# Designing a helical minibinder against a Chloropicon E2 enzyme

This site on ubiquitin-conjugating enzyme E2 from Chloropicon posed a mixed chemical problem. A helix presented exposed hydrophobic side chains beside several glutamates, while neighbouring loops offered backbone groups for hydrogen bonding. A binder had to cover the greasy surface without stranding the polar groups around it. The starting design was a 71-residue, two-helix minibinder. All structures and binding outcomes described here came from computational prediction, not from measurement.

Target sequence: MANIPRSFRLLEELERAEKGQVDGTISYGLDQEDDVNLVHWVASIMDRNGDLHSLKLECSPEYPNKPPKVYFTPRIDNKHVLPDGQVNTNFWMIKDWNSSYSIEKLLKAIRDNIILGRRM

Starting binder: SLAERAEAMERSLIKQSEEYDSLAEKLAELRAEAAGGNGEIEREAAELDAKLLVMKKQLMEDYREYIEVIQ

Each mutant was built on and compared with the template, meaning the best design so far, initially the starting binder.

## 1. Ile14Leu + Leu52Gln + Leu59Ala + Tyr63Phe

Binder Ile14 had touched target Pro5 and Phe8, Leu52 target Val36, and Leu59 target Leu11. Binder Tyr63 had rested against target Phe8 and hydrogen-bonded to Glu12. The mutant was far inferior by the score and could not be placed reliably. Lost hydrophobic surface and the missing hydroxyl were plausible causes, but could not be separated.

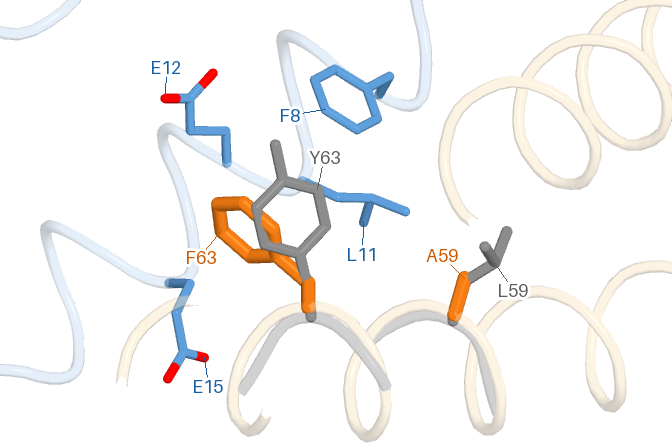
Tyr63Phe and Leu59Ala, overlaid on the template's pose, with old side chains gray, new ones orange, and target Phe8, Leu11, Glu12 and Glu15 blue. The close-ups each come from a single predicted structure, whose polar contacts are dashed; some don't hold up in repeat predictions, and the text doesn't count them.

## 2. Ser17Trp + Gln71Met

Binder Ser17 had nestled against target Pro5 and Phe8, its backbone bonding to target Ser7, while terminal Gln71 had grazed target Gln21. Predicted affinity was much lower. No dependable pose emerged, probably because tryptophan overfilled the serine's space, although it was not tested alone.

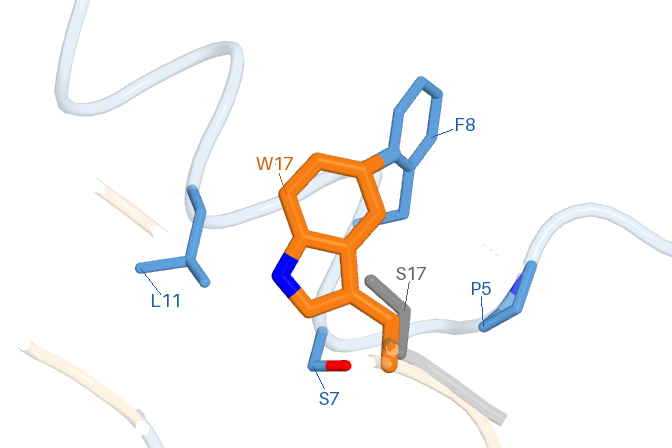
Ser17Trp beside target Pro5, Ser7, Phe8 and Leu11.

## 3. Tyr20Trp

Binder Tyr20 had lain against target Ser7 and Val36, hydrogen-bonding to the latter's backbone. This single change was predicted to diminish binding sharply and left the pose uncertain. The larger indole, lacking a hydroxyl, presumably could not reproduce both the fit and the bond.

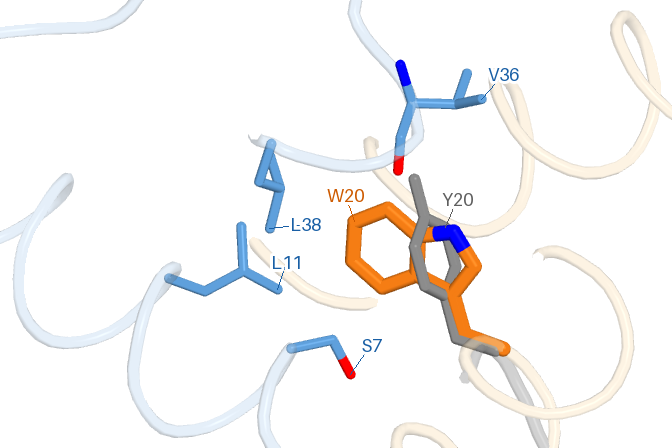
Tyr20Trp among target Ser7, Leu11, Val36 and Leu38.

## 4. Lys56Asn + Leu59Phe

Binder Lys56 had bonded to the backbone of target Glu33 and touched target Leu38; Leu59 had met target Leu11. The mutant underperformed badly in silico, with no reliable placement. Asparagine may have offered too little reach and nonpolar surface, or the new ring may have crowded the interface.

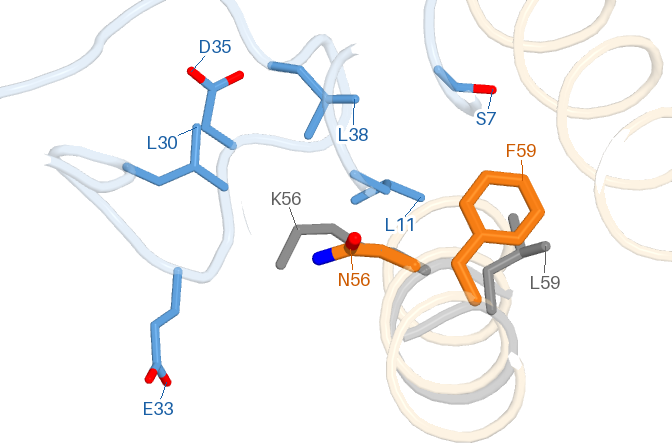
Lys56Asn and Leu59Phe, overlaid on the template's pose, near target Leu11, Glu33 and Leu38.

## 5. Ser17His + Asp21Gln + Lys56Gln + Glu68Arg

Binder Asp21 had hydrogen-bonded to the backbone of target Arg6 and Ser7 and to that serine's side chain. Binder Ser17 and Lys56 had the contacts already described, and Glu68 had no steady partner. Predicted affinity was far lower, and no trustworthy pose was found. Crowding at position 17 and loss of the carboxylate at 21 were both reasonable suspects.

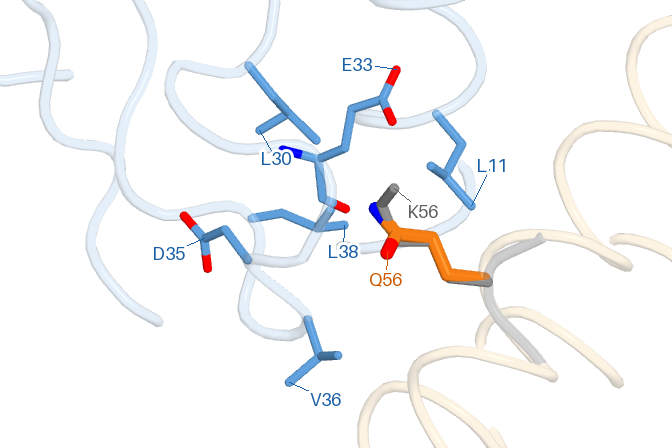
Lys56Gln, overlaid on the template's pose, near target Leu11, Glu33 and Leu38.

## 6. Ala24Val

Binder Ala24 had only brushed target Asn37. The mutant was superior by the score and became the template. Valine settled against that asparagine, and binder Lys56 gained a hydrogen bond to the backbone of target Asp35. The added methyl groups likely filled a small gap beside the loop.

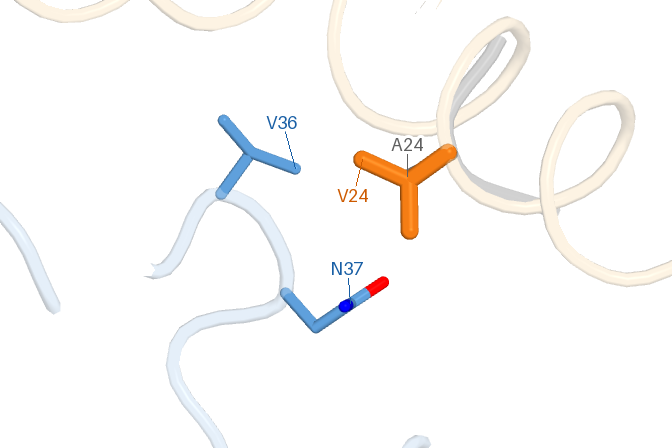
Ala24Val beside target Val36 and Asn37.

## 7. Glu44Gln

Binder Glu44 had made no lasting contact with the target. Predicted binding was essentially unchanged, and the change was not kept. Glutamine found no partner either, suggesting that this charge mattered little.

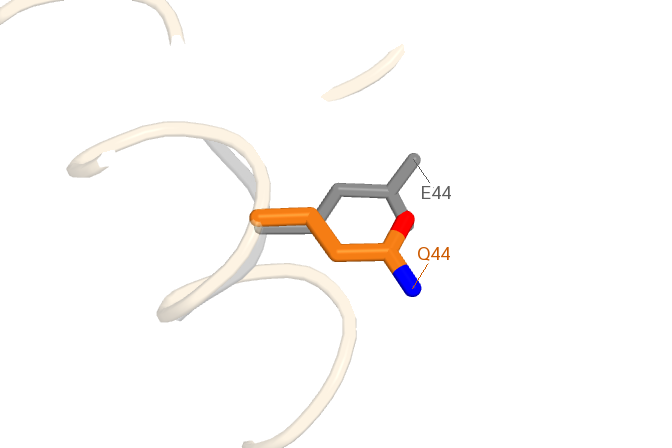
Glu44Gln, with no target residue near enough to draw.

## 8. Asp49His + Ile67Val

Binder Asp49 had skimmed target Val36, and Ile67 target Glu15. The mutant performed about level with the template in silico and was set aside. His49 leaned on target Val36 and bonded to the backbone of target Asp34, but Val67 made no steady contact and binder Lys56 lost its bond to target Asp35. Gains and losses may have cancelled.

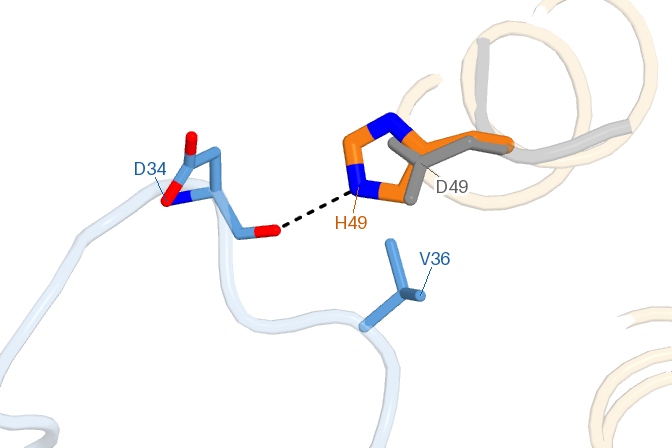
Asp49His next to target Asp34 and Val36.

## 9. Asp21Glu + Ile67Asn

Binder Asp21 had bonded to target Arg6 and Ser7, while Ile67 had scarcely reached target Glu15. The pair was predicted to diminish binding greatly. Yet glutamate kept those bonds, Asn67 still grazed the target, and binder Ile14 gained contact with target Ile4, though Lys56 lost its bond to target Asp35. The contacts did not explain so large a drop; strain from the longer side chain was one possibility.

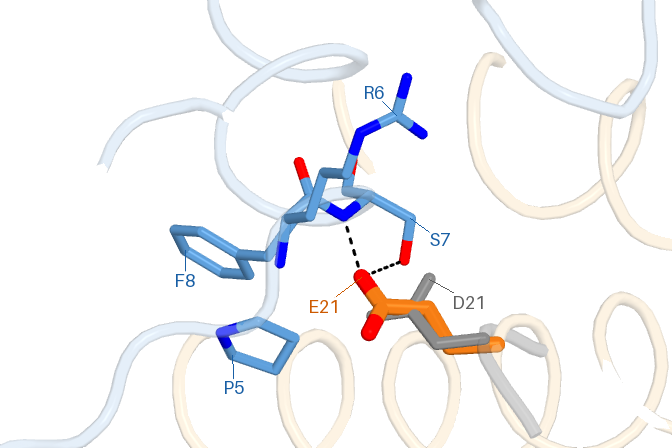
Asp21Glu against target Pro5, Arg6, Ser7 and Phe8.

## 10. Ile14Tyr + Leu53Trp + Leu59Ile + Met60His

Binder Ile14 had covered target Pro5 and Phe8, Leu53 target Asp34 and Val36, Leu59 target Leu11, and Met60 target Leu11, Leu14 and Glu15. The mutant was markedly inferior by the score. Tyr14 added target Ile4, Trp53 traded target Val36 for Glu33, and Ile59 kept its partner. His60 bonded to target Glu15 but left Leu11. Poorer hydrophobic coverage may have outweighed the additions.

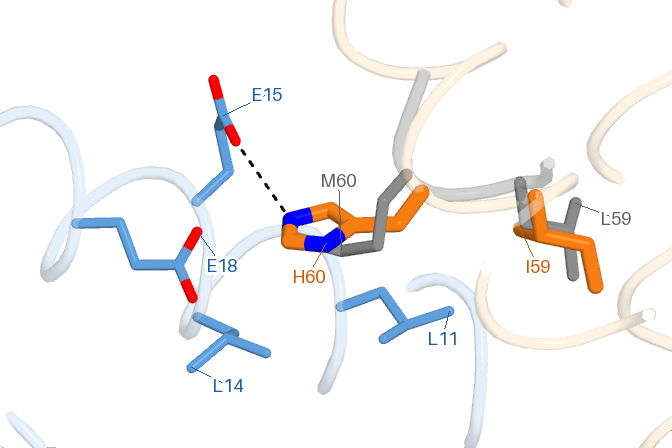
Met60His and Leu59Ile facing target Leu11, Leu14, Glu15 and Glu18.

## 11. Glu10Phe + Glu18Ala

Binder Glu10 had lacked a steady contact, and binder Glu18 had rested on target Pro5. The mutant outperformed the template in silico, and both changes were carried forward. Phe10 met target Phe8, Ala18 largely withdrew from target Pro5, and binder Asp21 now also pressed against target Ser7. Aromatic packing probably helped, as might less negative charge facing an acidic site, but neither change was isolated.

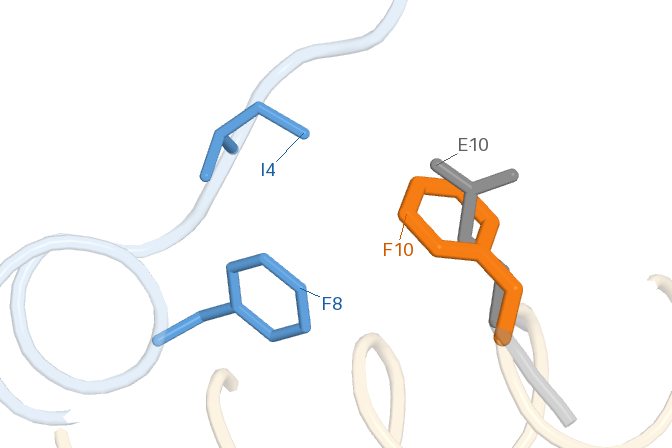
Glu10Phe near target Ile4 and Phe8.

## 12. Leu13Phe + Tyr63His

Binder Leu13 and Tyr63 had both touched target Phe8, with the tyrosine also spanning target Glu12 and Glu15. Predicted affinity was much lower. Phe13 retained its contact, but His63 no longer reached target Phe8. That loss, or crowding by Phe13, may have outweighed the restored bond from binder Lys56 to target Asp35.

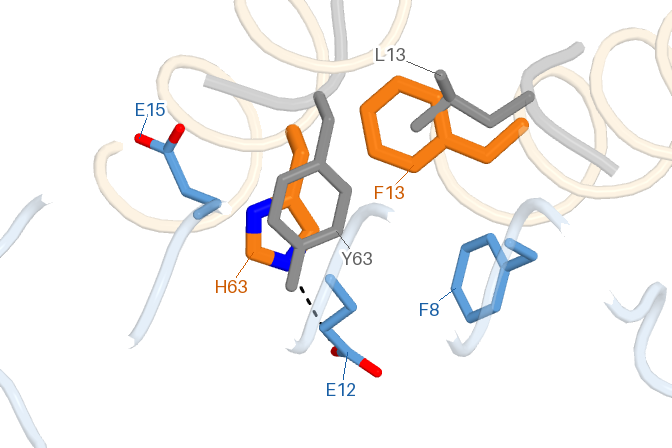
Tyr63His and Leu13Phe around target Phe8, Glu12 and Glu15.

## 13. Asp21Leu + Leu59Met

Binder Asp21 had supplied hydrogen bonds to target Arg6 and Ser7, and Leu59 had touched target Leu11. In silico the mutant underperformed severely and had no credible pose. Leucine's side chain could not form those bonds, which seemed a likelier cause than the milder methionine substitution.

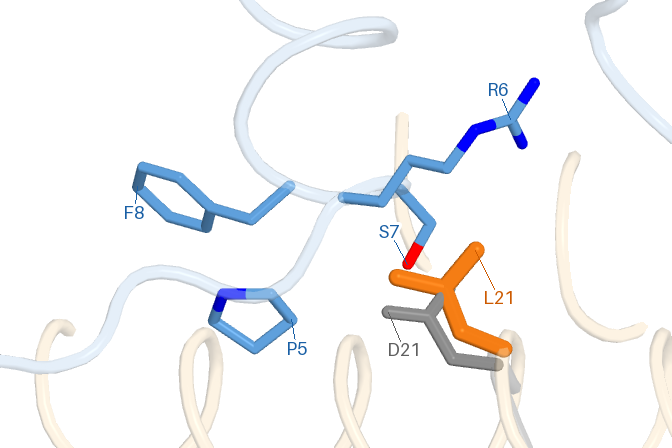
Asp21Leu, overlaid on the template's pose, beside target Pro5, Arg6, Ser7 and Phe8.

## 14. Arg11Glu + Lys15Arg + Asp49His + Lys56Phe

Binder Arg11 and Lys15 had no steady partners, and Asp49 had grazed target Val36. Binder Lys56 had touched target Leu11 and bonded to the Glu33 backbone. The combination was predicted to boost binding and became the template.

Phe56 gathered target Leu11, Leu14 and Leu38 around its ring, and His49 again engaged target Asp34 and Val36. Binder Tyr63 gained target Leu11, Asp21 lost its packing against target Ser7, and binder positions 11 and 15 stayed unengaged. Burying a ring among leucines was the likeliest benefit, since His49 had appeared in a neutral mutant, but the credit belonged to the set.

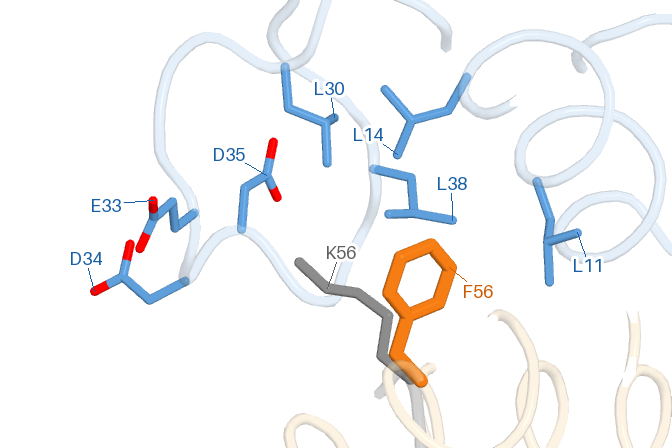
Lys56Phe among target Leu11, Leu14, Glu33 and Leu38.

## 15. Phe10Glu + Arg15Lys + Ala18Glu + Phe56Lys

Binder Phe10 had covered target Phe8, and Phe56 the target's leucine cluster; Ala18 had brushed target Pro5, and Arg15 had no steady partner. These reversions were far inferior by the score. Glu10 still touched target Phe8, and binder Glu18 returned to target Pro5. Lys56 regained its bond to target Glu33 but missed Leu14, while binder Arg64 lost its salt bridge to target Glu18. The result suggested that one or both rings mattered.

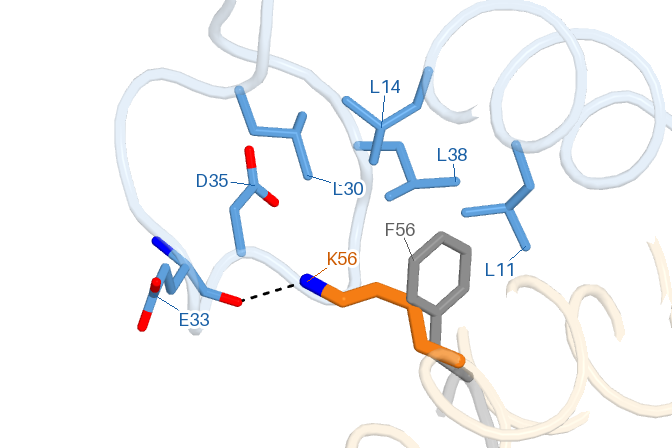
Phe56Lys near target Leu11, Leu14, Glu33, Asp35 and Leu38.

## 16. Phe10Glu + Ala18Glu + Asp21Lys + Phe56Lys

Binder Phe10, Ala18 and Phe56 had the same starting contacts, and Asp21 had bonded to target Arg6 and Ser7. Predicted affinity was far lower. Lys21 merely grazed target Ser7, Glu10 had no steady contact, and Lys56 reached only Leu11 of the target's leucines. Binder Arg64 again lost its bridge to target Glu18. Similar reversions had already fared poorly, so the cost of Lys21 itself remained unclear.

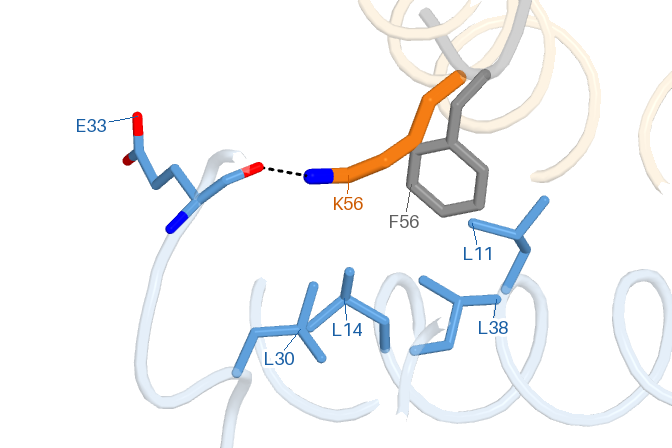
Phe56Lys beside target Leu11, Leu14, Leu30, Glu33 and Leu38.

## 17. Ser17Thr + Tyr20Thr + Arg31Ser + Phe56Val

Binder Ser17 had adjoined target Pro5, Ser7 and Phe8, and Tyr20 had bridged target Ser7 and Val36. Binder Arg31 had skimmed target Asn37, and Phe56 had occupied the leucine cluster. The mutant underperformed heavily in silico. Thr17 preserved the serine's contacts, but Thr20 lost target Val36, Ser31 had no partner, and Val56 left the leucines for target Val36. Binder His49 also disengaged. The shorter side chains at 20 and 56 probably could not span the gap.

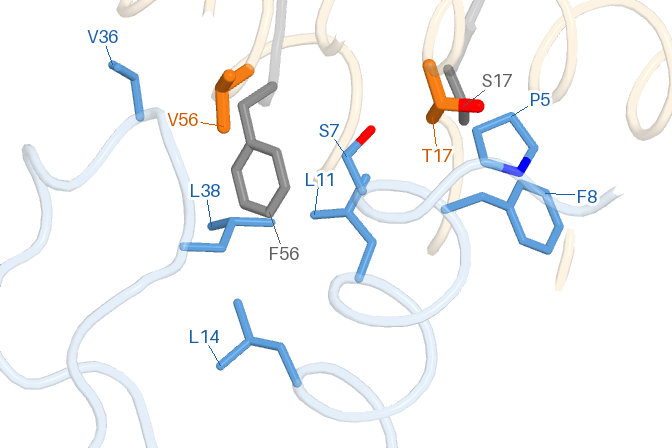
Ser17Thr and Phe56Val with target Pro5, Phe8, Leu11, Val36 and Leu38.

## 18. Ile14Glu + Asp21His

Binder Ile14 had covered target Pro5 and Phe8, and Asp21 had bonded to target Arg6 and Ser7. The changes were predicted to diminish binding steeply, and no pose could be trusted. Placing a charge on a nonpolar patch and removing the aspartate could each have contributed.

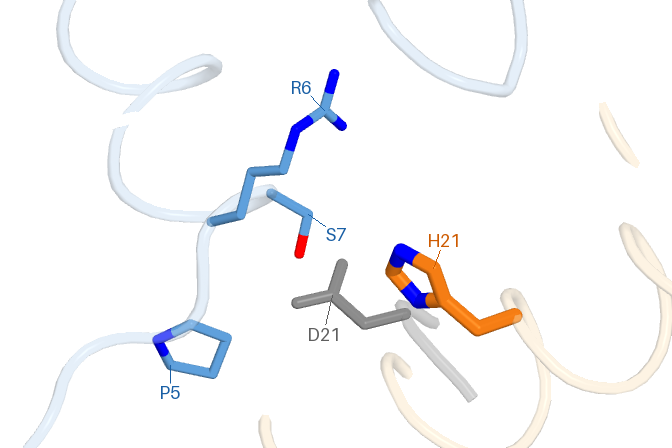
Asp21His near target Pro5, Arg6 and Ser7.

## The best design and what the target favored

Mutant 14 was the best overall, far superior to the start by the score and with a confidently predicted interface. It carried Glu10Phe + Arg11Glu + Lys15Arg + Glu18Ala + Ala24Val + Asp49His + Lys56Phe.

Final binder: SLAERAEAMFESLIRQSAEYDSLVEKLAELRAEAAGGNGEIEREAAELHAKLLVMFKQLMEDYREYIEVIQ

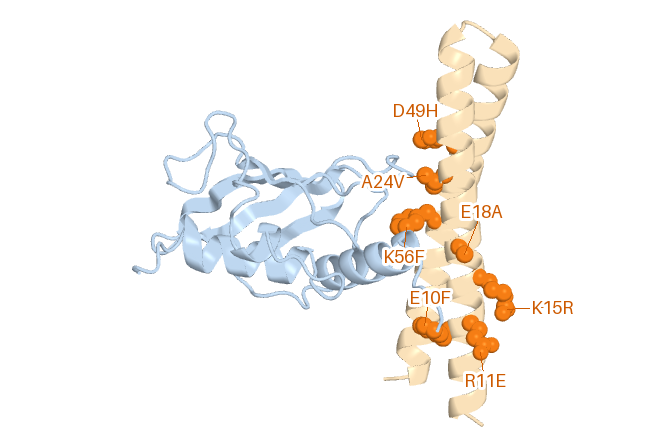
The final complex, with the target pale blue, the binder pale orange, and side chains that differ from the start as orange spheres.

The predictions favored broad hydrophobic coverage. Binder Phe10, Leu13, Ile14 and Tyr63 surrounded target Phe8, with a small serine fitting at 17. An aromatic ring at binder position 56 and methionine at 60 covered the target's leucines. Binder Val24, His49, Leu52 and Leu53 lined the target loop from Asp34 to Asn37, and Val24 was the only gain traced to a single change.

The favored polar contacts were binder Asp21 to target Arg6 and Ser7, binder Tyr20 to the backbone of target Val36, and binder Arg64, never varied, to target Glu15 and Glu18. Every mutant replacing Asp21, even with glutamate, fared far worse, though each carried other changes; the same held for binder Ile14, Ser17, Leu59 and Tyr63. The predictions therefore favored keeping those residues and Tyr20, while avoiding bulk at 17, short or polar side chains at 56, and charges over the target's hydrophobic patches.